Target, a DUF4926 domain-containing protein from Williamsia sp. Leaf354: MRDRIAEHDTVRLTAGIEKLGIPAGSLAVVLAIYTSPREGYEVEVVDDTGETLFQGVVGRGDLEIVKRSSPNG

Starting antibody Fv, heavy and light variable domains: VH: DVKLVESGGGLVKLGGSLKLSCAASGFTFSDYVMSWVRQTPEKRLELVATIYKSGKPSYHPDTMKGRFTISRDNAKNTLYLQMSSLKSEDTALYYCARGGPLTAYGFAYWGQGTTLTVSS VL: DVVMTQTPLSLPVSLGDPASISCRSSQSLLDSDIVIFYHWYLQKPGQSPKLLIYKTSDRASGVPDKFSGSGSGTDFTLKISRVEAEDQGVYFCSQTDHVNTTFGGGTKLEIK

A model of the two together, with the target as the first chain:
């Protein structure tokens, strides 16, 4: 079973987003989680200054958890 | 109340340029992704461009690539569309549209539109 | 590059009858992990489009429950349980993925 992603987790876009020039491995923060029409994760990728490079919904298979928003103590 | 008011449309010759503006009020403009959507004389709706909160463009359709530039001034609550190298197929009613703070919600708010006519 | 095909193009309906409008996406959801959201809009004559349904089946604020959306895969339907004169106009479907929004060609609904 895959580890569950939670809102505000830091994740990695494993393949990136070619059409938008977002490299593979880019870090993102989870803004929202959807179950319909299918499992989806709204994420935001920011640059070094905190400005949005990408905001959109990707599938679980595009993501790898890097840091949980609620760490185990 | 959310209000979006487009302006700057008019009659322009082939190959010309025009800049559209959209004045926004009734919401925190800088919190929202904004878009331009046009409606052709055949009544088809087409996304023209989308811009993130930061002012970085997020989408450029292939047909508008290099000819149209979306921008915003968050201090003035204004969205812009700079158009150049205009073609007859650019004749349309241009709407300013607000998405949600998240992308799943569609375009809940639209302005009244401003008309661009490209003539020979 | 996604095409949204709406049917019918014209929908004459008797007052009080139900109506159904179909929309088909050229993009298969089964081919990738792409998440796609489907929306419906009504444009009354002389007005801007108005959001009716988002995320396939959720009604937008102030939209009466006679409007319902459904669908799966590439096929999506808007239903109106009892058509009234104020429901006349052009209905558009749309899909949004993480890159683009594409609209259907529209369905003109008229009371016959």
């Amino acid at each position: 079973m895959r580890d569950r992603i939670a809102e505000h987790d830091t994740v990695r876009l494993t393949a990136g987003i070619e059409k938008l020039g977002i490299p593979a491995g880019s870090l993102a923060v989870v803004l929202a989680i959807y179950t319909s029409p299918r499992e989806g994760y709204e994420v935001e990728v920011v640059d070094d200054t905190g400005e949005t490079l990408f905001q959109g919904v990707v599938g679980r298979g595009d993501l790898e958890i890097v840091k949980r928003s609620s760490p185990n103590g | 109340d959310v209000k979006l008011v487009e302006s700057g449309g008019g009659l322009v010759k082939l190959g010309g340029s025009l800049k559209l503006s959209c004045a926004a009020s009734g919401f925190t403009f800088s919190d929202y992704v904004m878009s331009w959507v046009r409606q052709t004389p055949e009544k088809r709706l087409e996304l023209v461009a989308t811009i993130y909160k930061s002012g970085k463009p997020s989408y450029h359709p292939d047909t508008m690539k290099g000819r149209f530039t979306i921008s915003r001034d968050n201090a003035k609550n204004t969205l812009y569309l700079q158009m150049s190298s205009l073609k007859s197929e650019d004749t349309a009613l241009y709407y300013c549209a607000r998405g949600g703070p998240l992308t799943a919600y569609g375009f809940a708010y639209w302005g009244q539109g401003t008309t661009l006519t490209v003539s020979s | 590059d996604v095409v949204m095909t709406q049917t019918p193009l014209s929908l004459p309906v008797s007052l009080g009858d139900p109506a159904s409008i179909s929309c088909r996406s050229s993009q298969s959801l089964l081919d990738s992990d792409i998440v796609i959201f489907y929306h419906w809009y009504l444009q009354k004559p002389g007005q801007s489009p108005k959001l009716l349904i988002y995320k396939t089946s959720d009604r937008a604020s102030g939209v009466p429950d006679k409007f319902s959306g459904s669908g799966s895969g590439t096929d999506f339907t808007l239903k109106i349980s009892r058509v009234e004169a104020e429901d006349q106009g052009v209905y558009f479907c749309s899909q949004t993925d993480h890159v683009n929004t594409t609209f259907g060609g529209g369905t003109k609904l008229e009371i016959k």

The site covers target strand residues L31, A32, Y34, E42, E44 and L53 to V58, adjoining loops, and helical K19 and L20. Numbering is sequential along each chain, not by an antibody scheme. All structures and effects on binding here are computed, not measured. Each round modifies the reference, the best design so far.

## Round 1

Heavy Y52H + heavy T103H + light F37I replaces three contact residues. Heavy Y52 lies along target T52 to Q55, heavy T103 hydrogen bonds to target E42, and light F37 rests on target Y34, P37 and V57.

The variant ranks worse. Its placement on the target is too uncertain to read contacts or single out a cause.

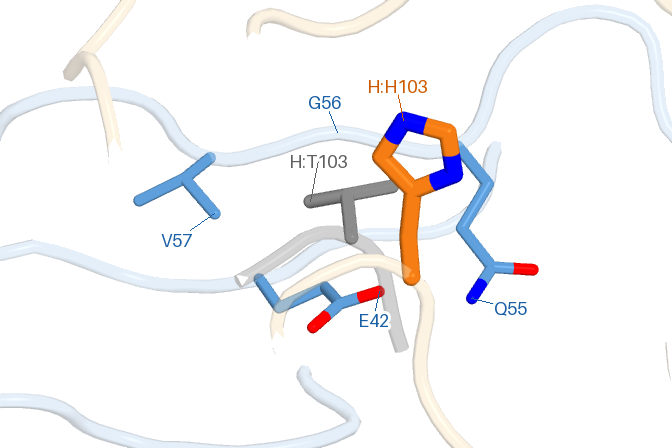
Heavy T103H near target E42, Q55, G56 and V57, with the old side chain gray, the new one orange and the target blue. The close-ups each come from a single predicted structure, whose polar contacts are dashed; some don't hold up in repeat predictions, and the text doesn't count them.

## Round 2

Heavy P57A changes a CDR-H2 proline with no stable target contact.

This is predicted to strengthen binding and becomes the reference. The alanine packs against target L53, heavy K53 gains a hydrogen bond to target Q55, and heavy K56 forms a salt bridge with target D47. Removing proline's backbone constraint may let the loop settle against the target.

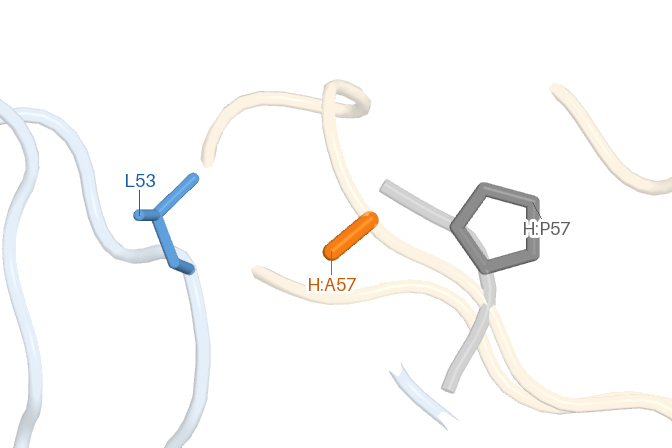
Heavy P57A beside target L53, with the old binder overlaid on the new pose.

## Round 3

Heavy Y59H + light F37S replaces two aromatics: the tyrosine touches target L20, and the phenylalanine covers target Y34, P37 and V57.

The pair ranks lower. Neither new residue holds a contact, probably because smaller, more polar side chains cover these nonpolar surfaces poorly.

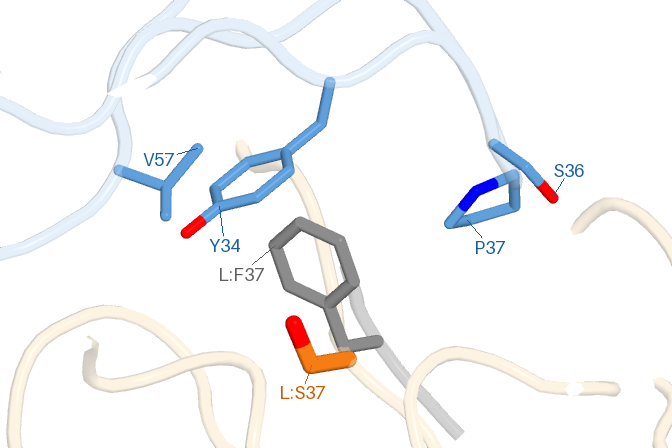
Light F37S with target Y34, S36, P37 and V57.

## Round 4

Heavy A104Y + light K55F puts rings at two positions that both touch target Y34.

The change is computed to be unfavorable. Both rings pack on target Y34, and light F55 also reaches target P37, so the contacts do not explain the result. Crowding is one possibility.

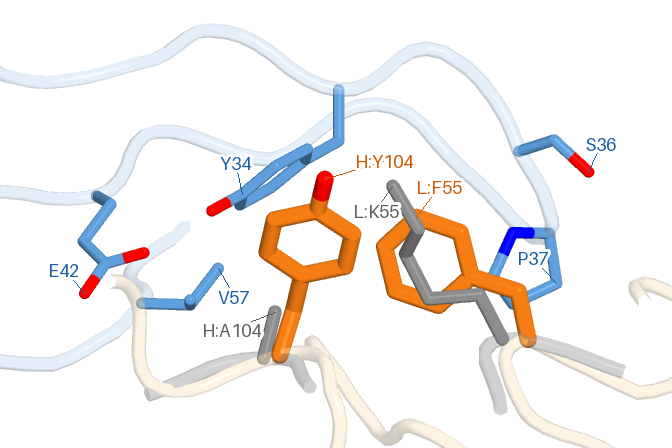
Heavy A104Y and light K55F around target Y34, P37 and E42.

## Round 5

Heavy Y52H + heavy S58D alters CDR-H2, where the tyrosine spans target L20, L53, F54 and Q55 and the serine grazes target L20.

This design ranks far worse. The histidine only brushes target Q55, and the aspartate has no lasting contact. Lost aromatic packing is a likely cause, though a new negative charge facing an acidic target may contribute.

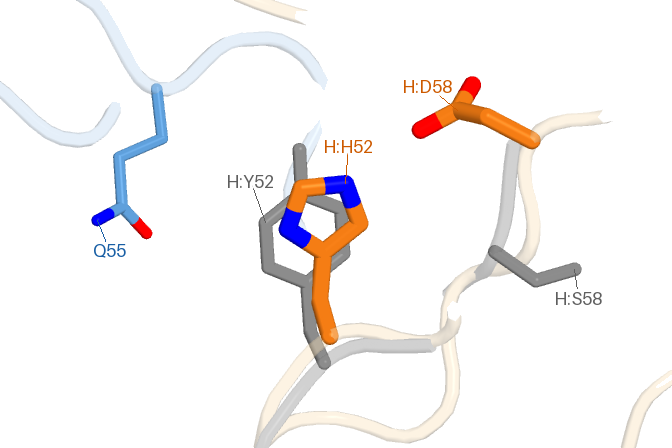
Heavy Y52H and S58D near target Q55, with the old binder overlaid on the new pose.

## Round 6

In heavy Y52D + heavy S54N + heavy Y59K, both tyrosines being replaced touch target L20, with heavy Y52 also covering target L53 to Q55. The serine packs on target E51 and hydrogen bonds to the target T52 backbone.

The set is predicted to weaken binding. Heavy D52 and N54 just skim target T52, heavy K59 makes no stable contact, and the contacts with target L53, Q55 and D47 gained in round 2 disappear. Charged groups seem poor replacements for the rings.

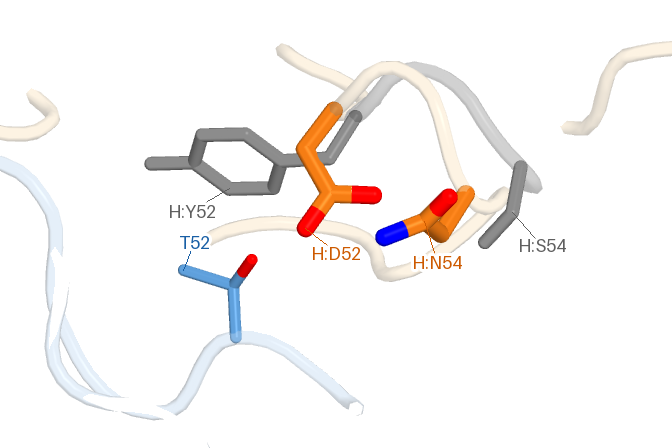
Heavy Y52D and S54N near target T52, with the old binder overlaid on the new pose.

## Round 7

Heavy Y52L + heavy K53Y changes the same broadly packed tyrosine and its neighbor, a lysine that forms a salt bridge with target E44 and contacts target T52 and Q55.

The result ranks lower. The leucine reaches only target T52, while the new tyrosine keeps the lysine's other contacts but cannot form the salt bridge. Either loss could matter; nonpolar character alone seems insufficient at heavy 52.

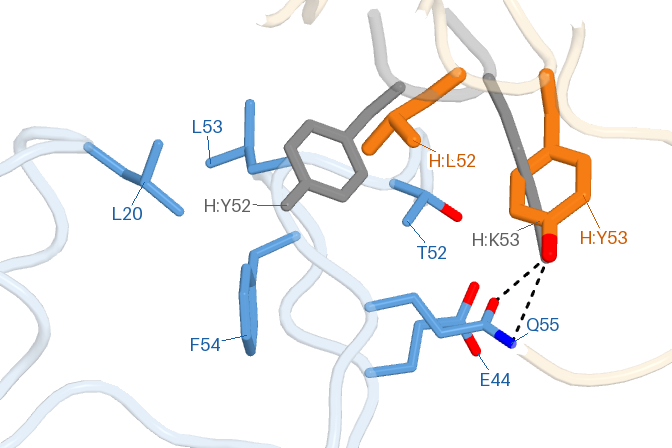
Heavy Y52L and K53Y with target L20, E44 and T52 to Q55.

## Round 8

Heavy L102N changes a CDR-H3 leucine lying against target L31 and E42.

It is computed to be unfavorable. The asparagine still touches target E42 and adds a hydrogen bond to target Y34, but leaves target L31. The new bond probably does not repay the cost of taking a polar amide out of water.

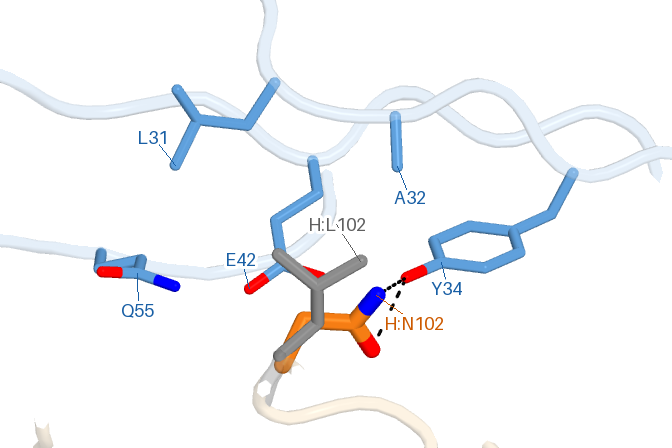
Heavy L102N among target L31, A32, Y34, E42 and Q55.

## Round 9

Heavy F107I + light N100D changes CDR-H3 and CDR-L3 residues that have no persistent target contact.

The pair ranks higher, and both substitutions are carried forward. Neither new residue engages the target. Heavy T103 regains packing on target E42, but that also happens in lower-ranked variants, so the contacts leave the gain unexplained.

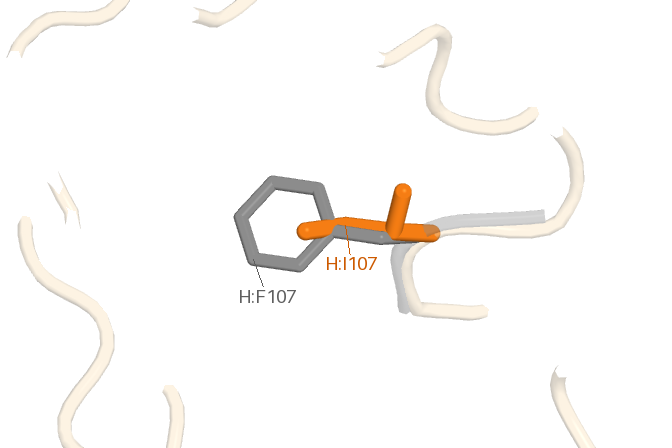
Heavy F107I, with no target residue close enough to draw.

## Round 10

Heavy S54N, now alone, replaces the serine that touches target E51 and hydrogen bonds to the target T52 backbone.

The design ranks worse. The asparagine makes more contacts, including hydrogen bonds to target D47 and the T52 backbone, but packing is lost from heavy K56, L102 and T103. The larger side chain may shift the fit of both heavy loops.

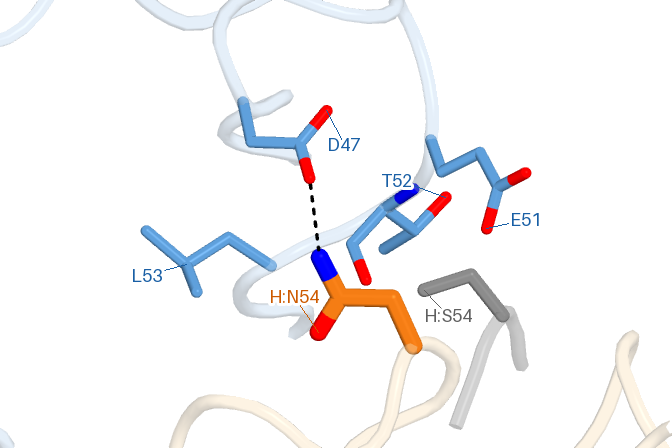
Heavy S54N with target D47, E51, T52 and L53.

## Round 11

Heavy G99Y adds a large side chain at the start of CDR-H3, where the glycine has no stable target contact.

Binding is predicted to strengthen, and this becomes the reference. The tyrosine does not engage the target either, but heavy A104 gains a backbone hydrogen bond to target E42. Replacing a flexible glycine may help shape the loop.

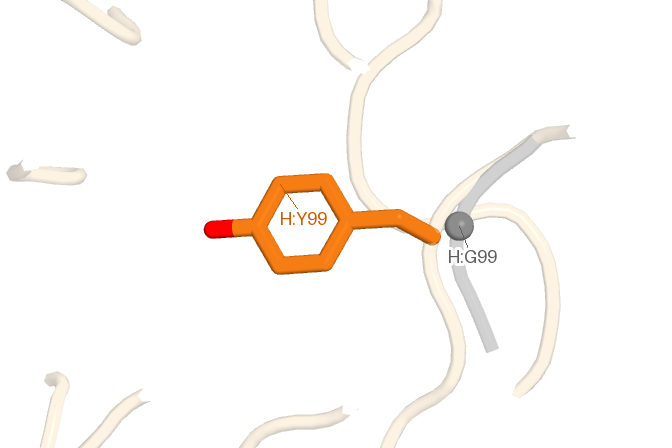
Heavy G99Y, with no target residue within drawing range.

## Round 12

Heavy G100S + heavy Y105D + light D33E changes two CDR-H3 residues without stable contacts and a CDR-L1 aspartate that grazes target R38.

The combination ranks better, and all three are kept. The new residues engage the target no more than the old ones, and heavy L102 loses target L31. The contacts do not account for the gain, and no single substitution can be credited.

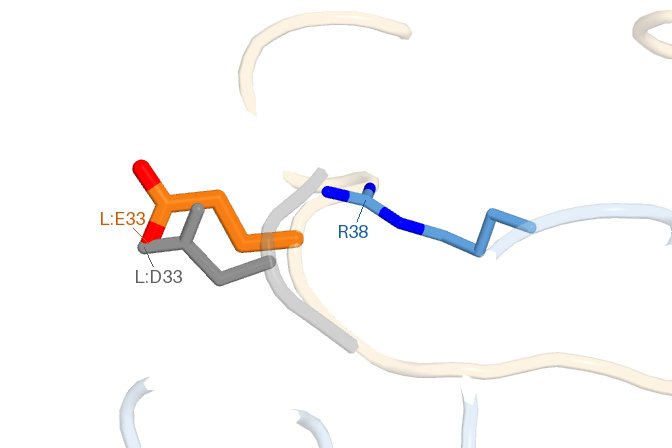
Light D33E near target R38.

## Round 13

Light S32R + light E33Q + light F37L alters CDR-L1. The serine's backbone hydrogen bonds to target R38, the glutamate brushes that arginine, and the phenylalanine covers target Y34, P37 and V57.

The variant ranks lower. The hydrogen bond is lost, the glutamine has no stable contact, and the leucine retains only target V57. Reduced packing and a more positive loop beside target R38 are both plausible causes.

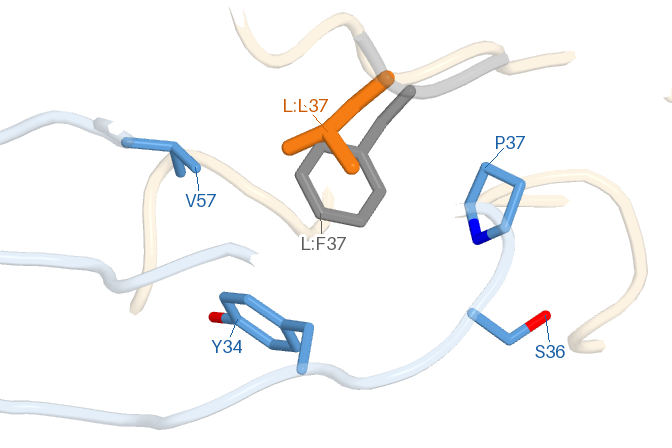
Light F37L with target Y34, S36, P37 and V57.

## Round 14

Heavy K56Y + light F37V + light H98P spans three loops. The lysine forms salt bridges with target D47 and E51, the phenylalanine sits on target Y34, P37 and V57, and the histidine lightly touches target I17, F54, G56 and V57.

This is computed to be strongly unfavorable. The tyrosine packs on target E51 without either salt bridge, the valine keeps only target V57, and the proline rests on target F54. Losing charge pairing and aromatic coverage together may explain the large drop.

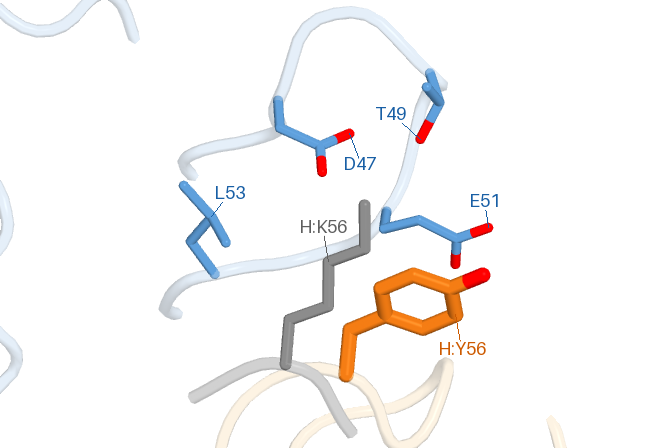
Heavy K56Y with target D47, T49, E51 and L53.

## Round 15

Heavy S54G + heavy K56R + heavy Y59S removes the serine bonded to the target T52 backbone, the lysine paired with target D47 and E51, and the tyrosine lying on target K19 and L20.

The set ranks worse. The arginine keeps a salt bridge only with target D47, while the glycine and new serine make just glancing contact. A new salt bridge from heavy D62 to target K19 apparently does not compensate.

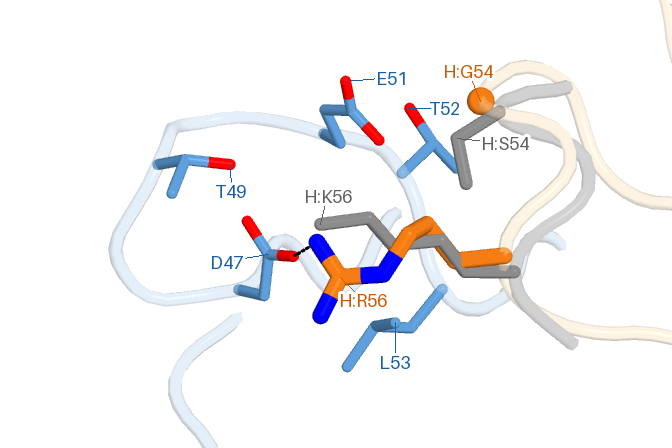
Heavy K56R and S54G with target D47, T49, E51, T52 and L53.

## Final design

The best design is the round 12 reference, which ranks far better than the start and has a confidently predicted interface. It carries heavy P57A + G99Y + G100S + Y105D + F107I and light D33E + N100D.

Its sequences: VH: DVKLVESGGGLVKLGGSLKLSCAASGFTFSDYVMSWVRQTPEKRLELVATIYKSGKASYHPDTMKGRFTISRDNAKNTLYLQMSSLKSEDTALYYCARYSPLTADGIAYWGQGTTLTVSS VL: DVVMTQTPLSLPVSLGDPASISCRSSQSLLDSEIVIFYHWYLQKPGQSPKLLIYKTSDRASGVPDKFSGSGSGTDFTLKISRVEAEDQGVYFCSQTDHVDTTFGGGTKLEIK

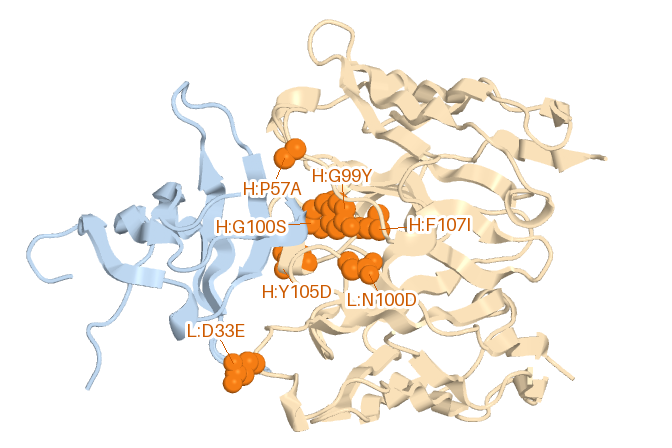
The final complex, with the target pale blue, the binder pale orange and side chains that differ from the start as orange spheres.

## What the target wants

The predictions favor aromatics at heavy 52 over target L20, L53 and F54, at heavy 59 over target K19 and L20, and at light 37 over target Y34, P37 and V57. They also favor lysines at heavy 53 and 56, facing target E44, D47 and E51. Every variant replacing these ranks lower, though always with other substitutions present.

Single substitutions support serine over asparagine at heavy 54, alanine over proline at heavy 57, tyrosine over glycine at heavy 99, and leucine over asparagine at heavy 102. In the final model, heavy P101, T103 and A104 hydrogen bond to target Q55 or E42, as the light S32 backbone does to target R38.

The predictions argue against shrinking the contact aromatics, giving up salt bridges, or adding two rings around target Y34. Extra contacts alone do not ensure a higher rank, and the gains all come from positions that previously had little or no target contact.